Mutating a nanobody against a Listeriaceae DNA-binding protein

The surface this nanobody covers on its target, a DNA-binding protein from Listeriaceae, spans helices, loops and strands. It includes a stretch rich in tryptophan and phenylalanine, a run of acidic residues and a pair of lysines.

The target sequence: MNEFQVIKTKGEYEPWWFFEDWQSDIEASFTYTEKTEAMTKYLEMARELVGTYPHHAAKKTVLLATWSEDETQYCEECDDDIQTFHGLILFQNGKVYEPTTEEKVLYFSFLEREIEEST

The starting nanobody: QVQLVETGGGLVQPGGSLRLSCTASGFTISSYGMRWVRQAPGKGLEWLSGIGAIFGFTTYADSVKGRFTISRDNAKNTLYLQMNSLQPDDTAVYFCAADRGGYSARSSGRRRDKYWGQGTQVTVSS

This is the structural model for those sequences.
């Protein structure tokens, strides 16, 4: 059985920085059996996020983070203001979906940033 | 009480290999970003490698890429650094560190290294 999930998150981490307890950051989750429906939903939500927030970055194409410098949360333990991130993830059968080269070119090019972070 | 303990350091000849271990207590390493850092005599800290993000990759500094391999055994709550092709300039105290730091708006950077081990000496010499 094929299962696709579009997952929206909000918290102090970009999706590529998530640890095993990341599920506490989930705001919404949408499940589909058809890739076309899941990808359409992902792209719709991704365009909304990129249109809403001034900054975005992506890793592995479908791990999206969007943010505004003005949205932070105070961390008492660290005595610091921590950046809030709004994330979006596309899963296939519990794993990060890997778009084909054609899909990247046709559908995901608007997510590319000029500067990549390697850490 | 949180603790990180490194073991496996020692004296090795150039070209040799060592495997460092870092065992954690008081927290589960699979819930943290785990890193190896070293300090050579008279120098500052040098980040070497990281692991821990569930959707991310293992990462390496250019100086050790291809020679060092980071790994972990969650059942033993232990982080490893396999070091091959060691050279005299790899001589340093090696530390493991654990981090769950978010991105700091004040410093415009990733917060790092919440917990540190005491370090283990690696000496590469004839």
């Amino acid at each position: 059985m094929n299962e696709f999930q579009v997952i929206k998150t909000k918290g102090e981490y970009e999706p590529w920085w998530f640890f095993e307890d990341w599920q506490s950051d989930i705001e919404a989750s949408f499940t589909y059996t058809e890739k076309t429906e899941a990808m359409t939903k992902y792209l719709e939500m991704a365009r909304e996020l990129v249109g809403t927030y001034p900054h975005h970055a992506a890793k592995k194409t479908v791990l999206l983070a969007t943010w505004s410098e003005d949205e932070t949360q105070y961390c008492e333990e660290c005595d610091d203001d921590i950046q809030t991130f709004h994330g979006l993830i596309l899963f296939q059968n519990g794993k990060v979906y890997e778009p084909t080269t054609e899909e990247k070119v046709l559908y995901f090019s608007f997510l590319e940033r000029e500067i990549e972070e390697s850490t | 009480q949180v603790q990180l303990v490194e073991t496996g350091g020692g004296l090795v000849q150039p070209g040799g290999s060592l495997r460092l271990s870092c065992t954690a207590s008081g927290f589960t390493i699979s819930s943290y970003g785990m890193r190896w850092v070293r300090q050579a005599p008279g120098k500052g800290l040098e980040w070497l490698s990281g692991i821990g993000a569930i959707f991310g990759f293992t990462t390496y500094a250019d100086s050790v890429k291809g020679r060092f391999t980071i790994s972990r055994d969650n059942a033993k709550n232990t982080l490893y650094l396999q070091m091959n092709s060691l050279q005299p300039d790899d001589t340093a105290v090696y530390f493991c560190a654990a981090d769950r730091g978010g991105y700091s708006a004040r410093s415009s950077g990733r917060r790092r290294d919440k917990y540190w081990g005491q370090g283990t000496q690696v000496t590469v010499s004839s």

Every structure and every statement about binding here comes from computation, not experiment. Numbering runs sequentially along each chain, without an antibody scheme. Mutations are always in the nanobody, and each design is compared with its parent, the best design so far.

What happens with Ser30Tyr/Thr59Tyr/Gly101Ile/Arg111Tyr?

Result: the design ranks far worse and has no reliable pose. In the parent, Ser30 hydrogen-bonds to target Glu20, while Arg111 rests against target Cys78 and forms a salt bridge with Asp80. Losing that charge or adding bulk elsewhere may be responsible, but the effects cannot be separated.

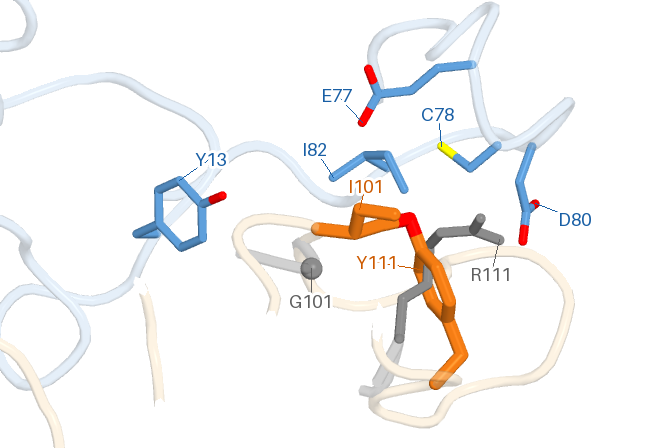
Arg111Tyr and Gly101Ile near target Tyr13, Cys78 and Asp80, with old side chains gray, new ones orange and target residues blue. Throughout, dashed lines are the polar contacts of just the one model drawn; a bond that most other predictions lack is treated as absent in the text.

How does Ser30Asp/Ser31Gly/Gly102Tyr/Tyr103Pro fare?

Result: it is predicted to impair binding severely, and its placement is uncertain. The parent's Tyr103 makes a backbone hydrogen bond with target Gln83 and lies against Phe85. Proline might disrupt that pairing, and Asp30 would bring a negative charge toward target Glu20.

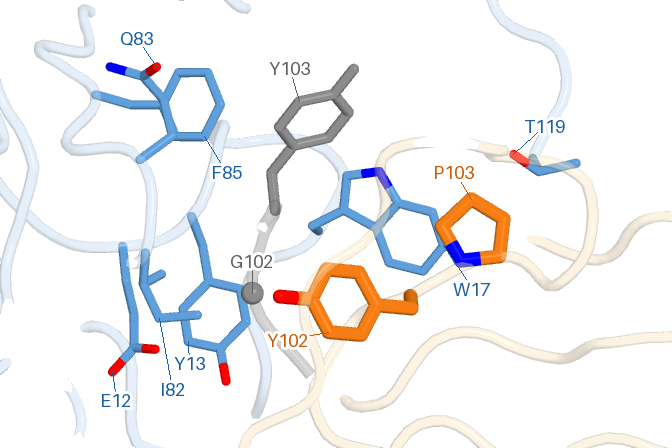
Tyr103Pro and Gly102Tyr, overlaid on the parent's pose, with target Tyr13, Gln83 and Phe85.

What does Arg100Gly do in CDR3?

Result: it is expected to reduce affinity sharply. The nanobody's Arg100 leans on target Phe19, forms a salt bridge with Asp21 and hydrogen-bonds through its backbone to Tyr13. Glycine offers neither packing surface nor charge, which may explain why no dependable pose emerges.

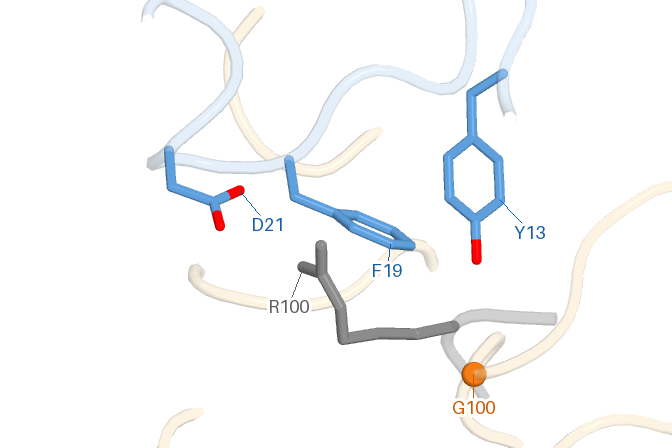
Arg100Gly with target Tyr13, Phe19 and Asp21.

And Arg100Val?

Result: this design ranks worse than the parent. Valine keeps the backbone bond to target Tyr13 and meets Trp17 and Phe19, but cannot pair with Asp21. The nanobody's Phe55 also loses its backbone bond to target Lys60. Together, glycine and valine suggest that both packing and charge count here.

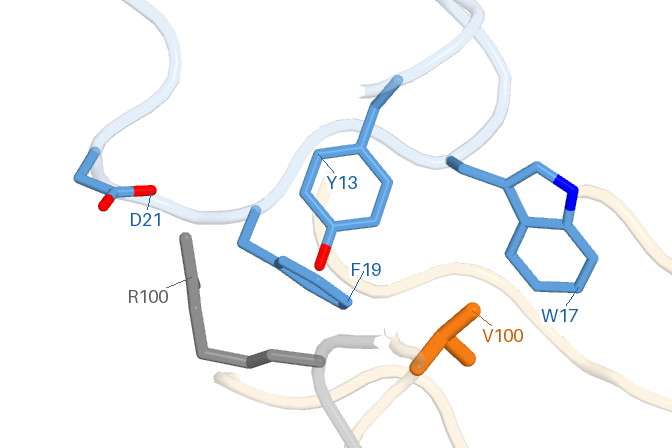
Arg100Val with target Tyr13, Trp17, Phe19 and Asp21.

What should we expect from Gly33Leu/Arg112Gly?

Result: the pair is predicted to improve binding, and this design becomes the parent. In CDR1, Gly33 only grazes target Phe19, whereas leucine settles against both Trp17 and Phe19, giving their rings a hydrophobic partner. Nanobody position 112 has no consistent contact before or after. Leucine is thus the likelier contributor, although neither mutation is tested alone.

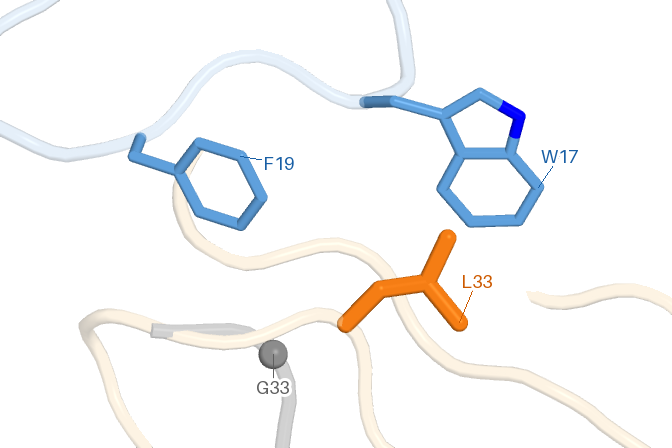
Gly33Leu with target Trp17 and Phe19.

Where does Tyr32Phe/Ile51Leu/Thr59Asn/Tyr103Lys take this parent?

Result: the design is expected to be a much weaker binder, with no trustworthy pose. The parent's residues 32, 51 and 59 only skim the target, so suspicion falls on losing the Tyr103 ring, which contacts target Gln83 and Phe85. The other mutations may contribute too.

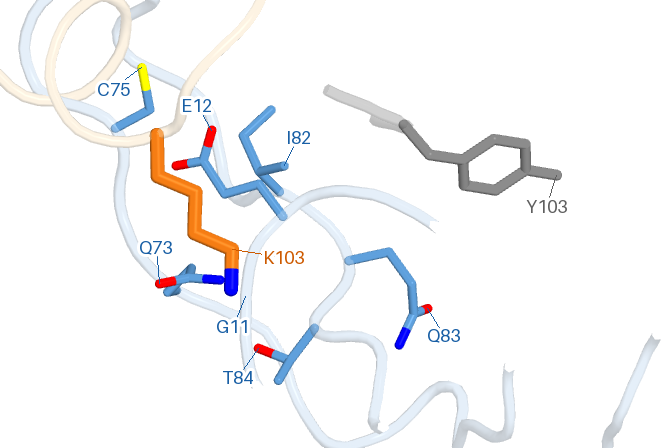
Tyr103Lys, overlaid on the parent's pose, with target Glu12, Ile82 and Gln83.

What about Tyr103Gly by itself?

Result: it ranks far worse. The backbone pairing with target Gln83 and the contact with Phe85 disappear, leaving glycine just brushing target Tyr13. The pose shifts, and the nanobody's Ser104 loses its hydrogen bond to target Asp80. In this parent, the tyrosine appears to hold CDR3 in place.

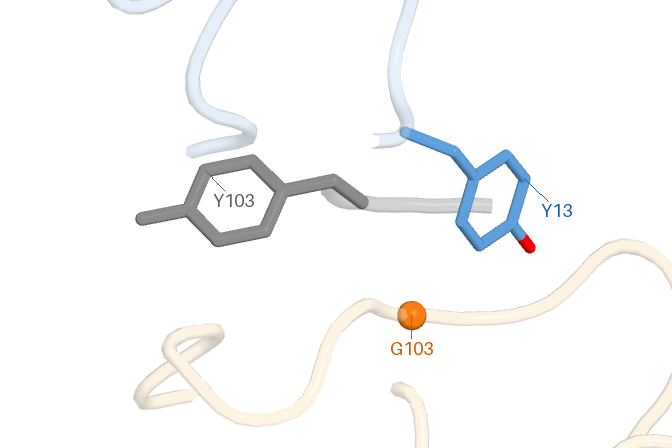
Tyr103Gly near target Tyr13, with the parent overlaid on the new pose.

How does Tyr32Phe/Ile51Leu compare with the parent?

Result: affinity is expected to fall. Before and after, nanobody residue 32 lightly touches target Phe19, and residue 51 does the same at target Trp17. Elsewhere, the nanobody's Arg106 loses its salt bridge to target Asp81, but the local contacts do not explain the outcome.

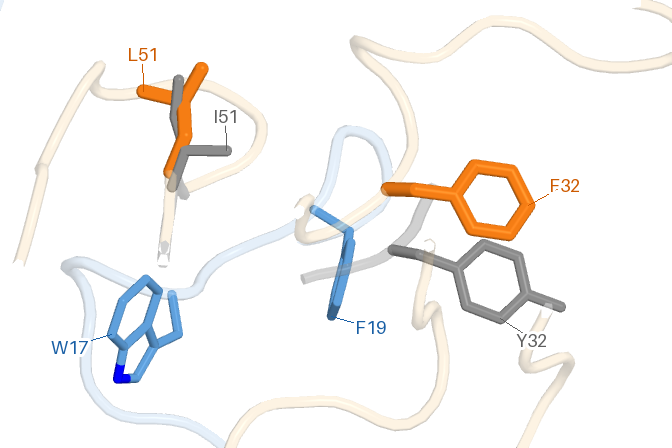
Tyr32Phe and Ile51Leu with target Trp17 and Phe19.

What follows from Ser31Phe/Tyr32Met/Ile54Trp/Phe55Ile?

Result: binding is predicted to be greatly impaired, and the pose is unresolved. The parent's Ile54 and Phe55 nestle among hydrophobic target residues, including Phe18 and Trp22, while its Ser31 hydrogen-bonds to target Glu20. The replacements at 54 and 55 remain hydrophobic, so poor shape matching is one possible cause; losing the serine hydroxyl is another.

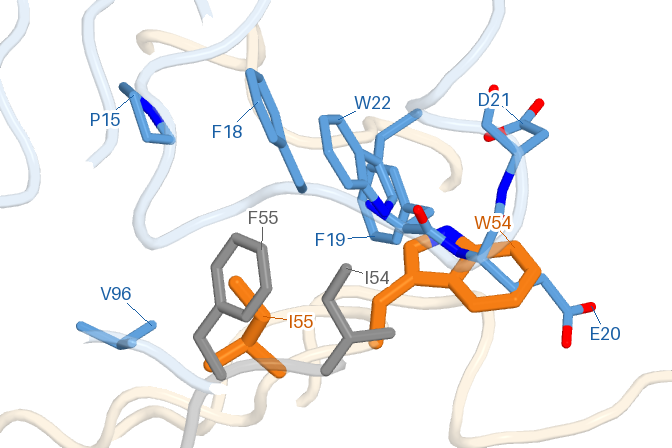
Phe55Ile and Ile54Trp, overlaid on the parent's pose, with target Phe18, Phe19, Trp22 and Val96.

How would you rank Ser31Ile/Ser104Asp/Ala105Ile/Arg111Lys?

Result: it ranks far below the parent and cannot be placed with confidence. The parent's Ser104 hydrogen-bonds to target Asp80, and its Ala105 pairs backbones with target Asp81. Aspartate may be repelled by this acidic stretch and isoleucine may crowd it, though neither is isolated.

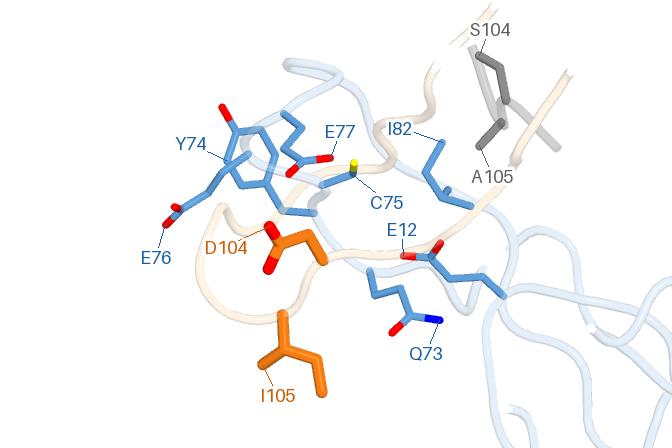
Ala105Ile and Ser104Asp, overlaid on the parent's pose, with target Glu12, Glu76, Glu77 and Ile82.

What is the effect of Ser30Asp/Gly52Leu/Ile54Val/Arg106Gly?

Result: a much weaker binder is expected, again without a convincing pose. Removing the nanobody's Arg106 forfeits salt bridges to target Asp80 and Asp81. In CDR2, leucine adds bulk beside target Trp16 and Trp17, while valine shortens a side chain facing target Phe18, Phe19 and Trp22. Any of these could matter.

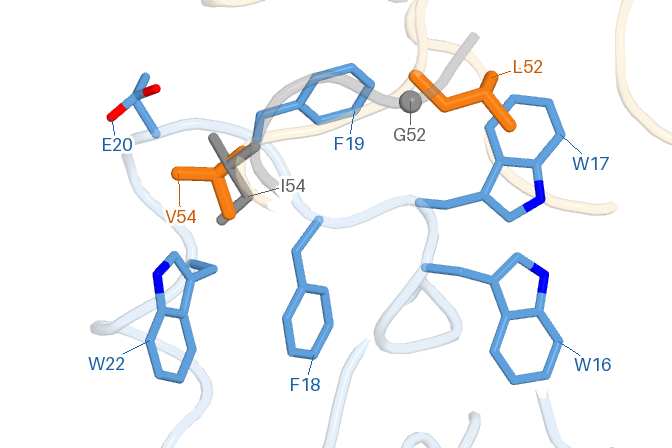
Ile54Val and Gly52Leu with target Trp16, Trp17, Phe18, Phe19 and Trp22.

What happens with Ile54Leu/Phe57Tyr/Tyr103Gly/Arg106Tyr?

Result: the combination is expected to enhance affinity and becomes the parent. The pose shifts. Leu54 keeps isoleucine's aromatic neighbors and adds a backbone bond to target Phe18. Tyr57 leaves target Trp17 but reaches Lys60, Leu63 and Val96. In CDR3, Gly103 trades target Gln83 and Phe85 for a backbone bond to Tyr13, and Tyr106 exchanges arginine's salt bridges for hydrogen bonds to target Trp16 and Trp17.

The nanobody's Thr58 and Thr59 also gain hydrogen bonds to target Lys59, and its Arg100 pairs with target Glu20, although its Phe55 loses some contacts. Since Tyr103Gly alone ranks far worse, its acceptance here probably depends on the accompanying mutations supporting a different arrangement.

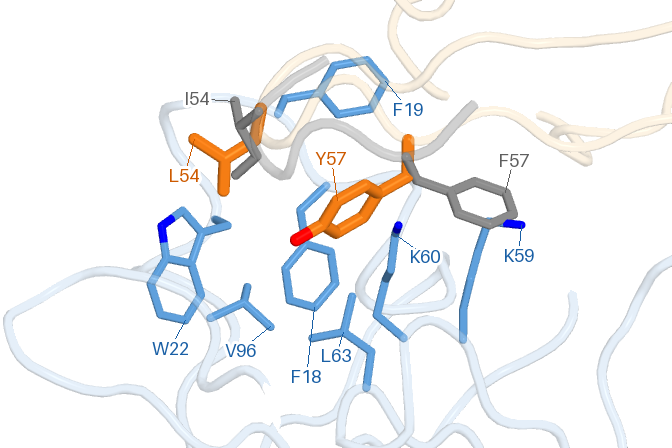
Phe57Tyr and Ile54Leu with target Phe18, Trp22, Lys59, Lys60 and Leu63.

How does this parent respond to Thr59Ser/Tyr106Phe?

Result: the design ranks far worse. Ser59 preserves threonine's contacts with target Trp17 and Lys59, but Phe106 makes no lasting contact. The pose moves, and the nanobody's Ala105 comes away from target Tyr13 and Trp17. This points to the Tyr106 hydroxyl as an anchor, without excluding a role for position 59.

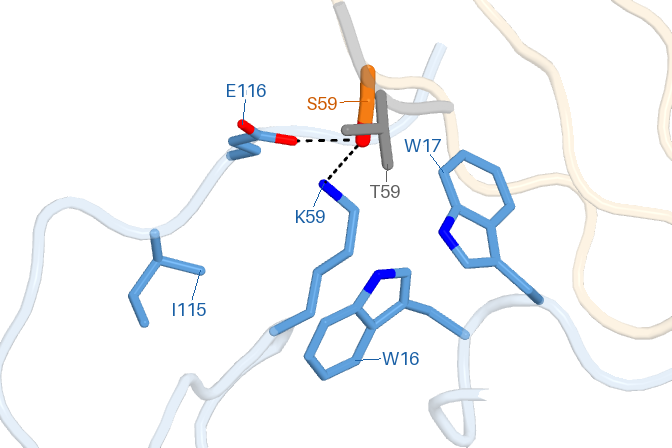
Thr59Ser with target Trp16, Trp17 and Lys59.

What does Lys114Asp do?

Result: it is predicted to impair binding severely, leaving no reliable pose. The nanobody's Lys114 has no stable target contact, so contacts offer no explanation. Reversing its charge might alter CDR3's shape or disfavor approach to an acidic target.

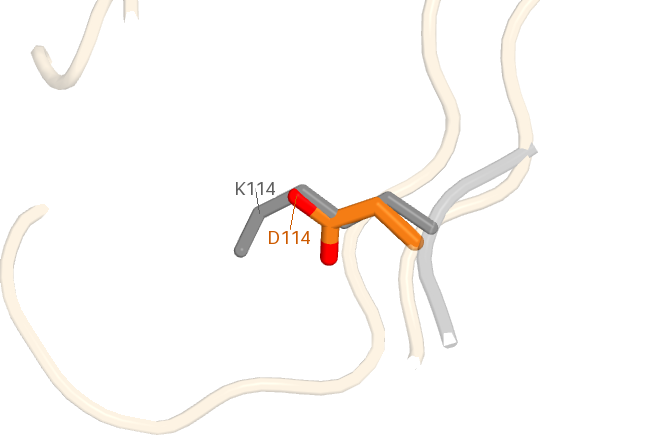
Lys114Asp, with no target residue close enough to draw.

And how does Gly109Ser fare?

Result: it ranks better and is carried forward. Glycine has no regular contact here, and serine only grazes target Cys78 and Asp79. Nearby, however, the nanobody's Arg111 gains a hydrogen bond to the backbone of target Glu76, and its Gly112 pairs backbones with target Glu77. Being less flexible than glycine, serine may act by steadying the loop.

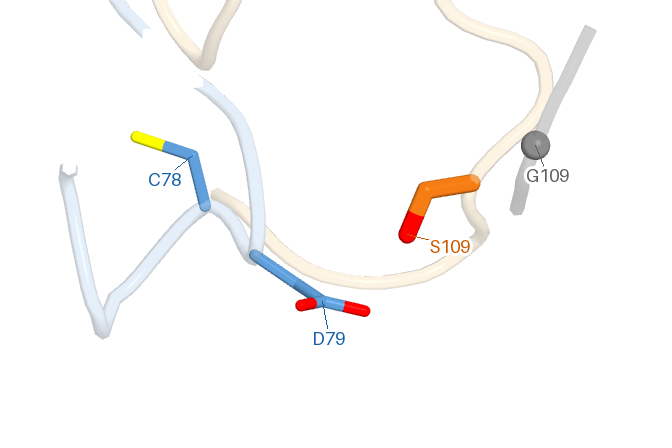
Gly109Ser with target Cys78 and Asp79.

The best design overall carries Gly33Leu/Ile54Leu/Phe57Tyr/Tyr103Gly/Arg106Tyr/Gly109Ser/Arg112Gly. It ranks far better than the start, and its interface is predicted with confidence.

Its sequence: QVQLVETGGGLVQPGGSLRLSCTASGFTISSYLMRWVRQAPGKGLEWLSGIGALFGYTTYADSVKGRFTISRDNAKNTLYLQMNSLQPDDTAVYFCAADRGGGSAYSSSRRGDKYWGQGTQVTVSS

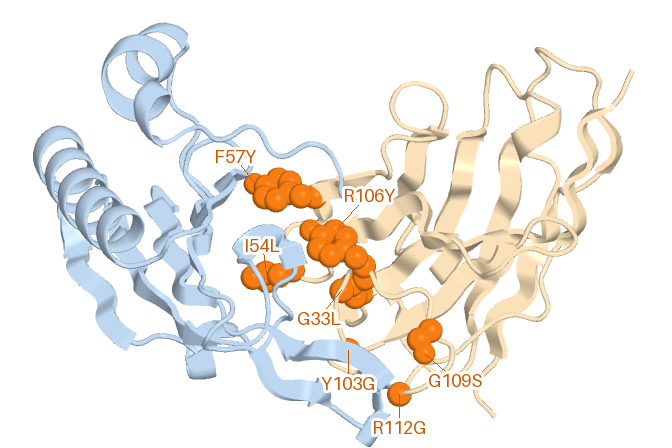
The whole final complex, with the target pale blue, the nanobody pale orange and side chains that differ from the start as orange spheres.

What, then, does this target want? The predictions favor hydrophobic cover for its aromatic stretch: nanobody Leu33 against target Trp17 and Phe19, and nanobody Leu54 against target Phe18, Phe19 and Trp22. Aromatic side chains at nanobody positions 55 and 57 extend that cover toward target Leu63, Phe91 and Val96.

They also favor specific polar partners: Arg100 for target Glu20 and Asp21, Tyr106 for target Trp16 and Trp17, and Thr59 for target Lys59. Serine at nanobody position 109 and glycine at 112 accompany hydrogen bonding along the backbone of the acidic stretch.

The predictions argue against replacing the nanobody's Arg100 with a small neutral residue, or removing its Tyr103 without supporting mutations. Every design that introduces aspartate also ranks far worse, although only Lys114Asp tests such a mutation alone.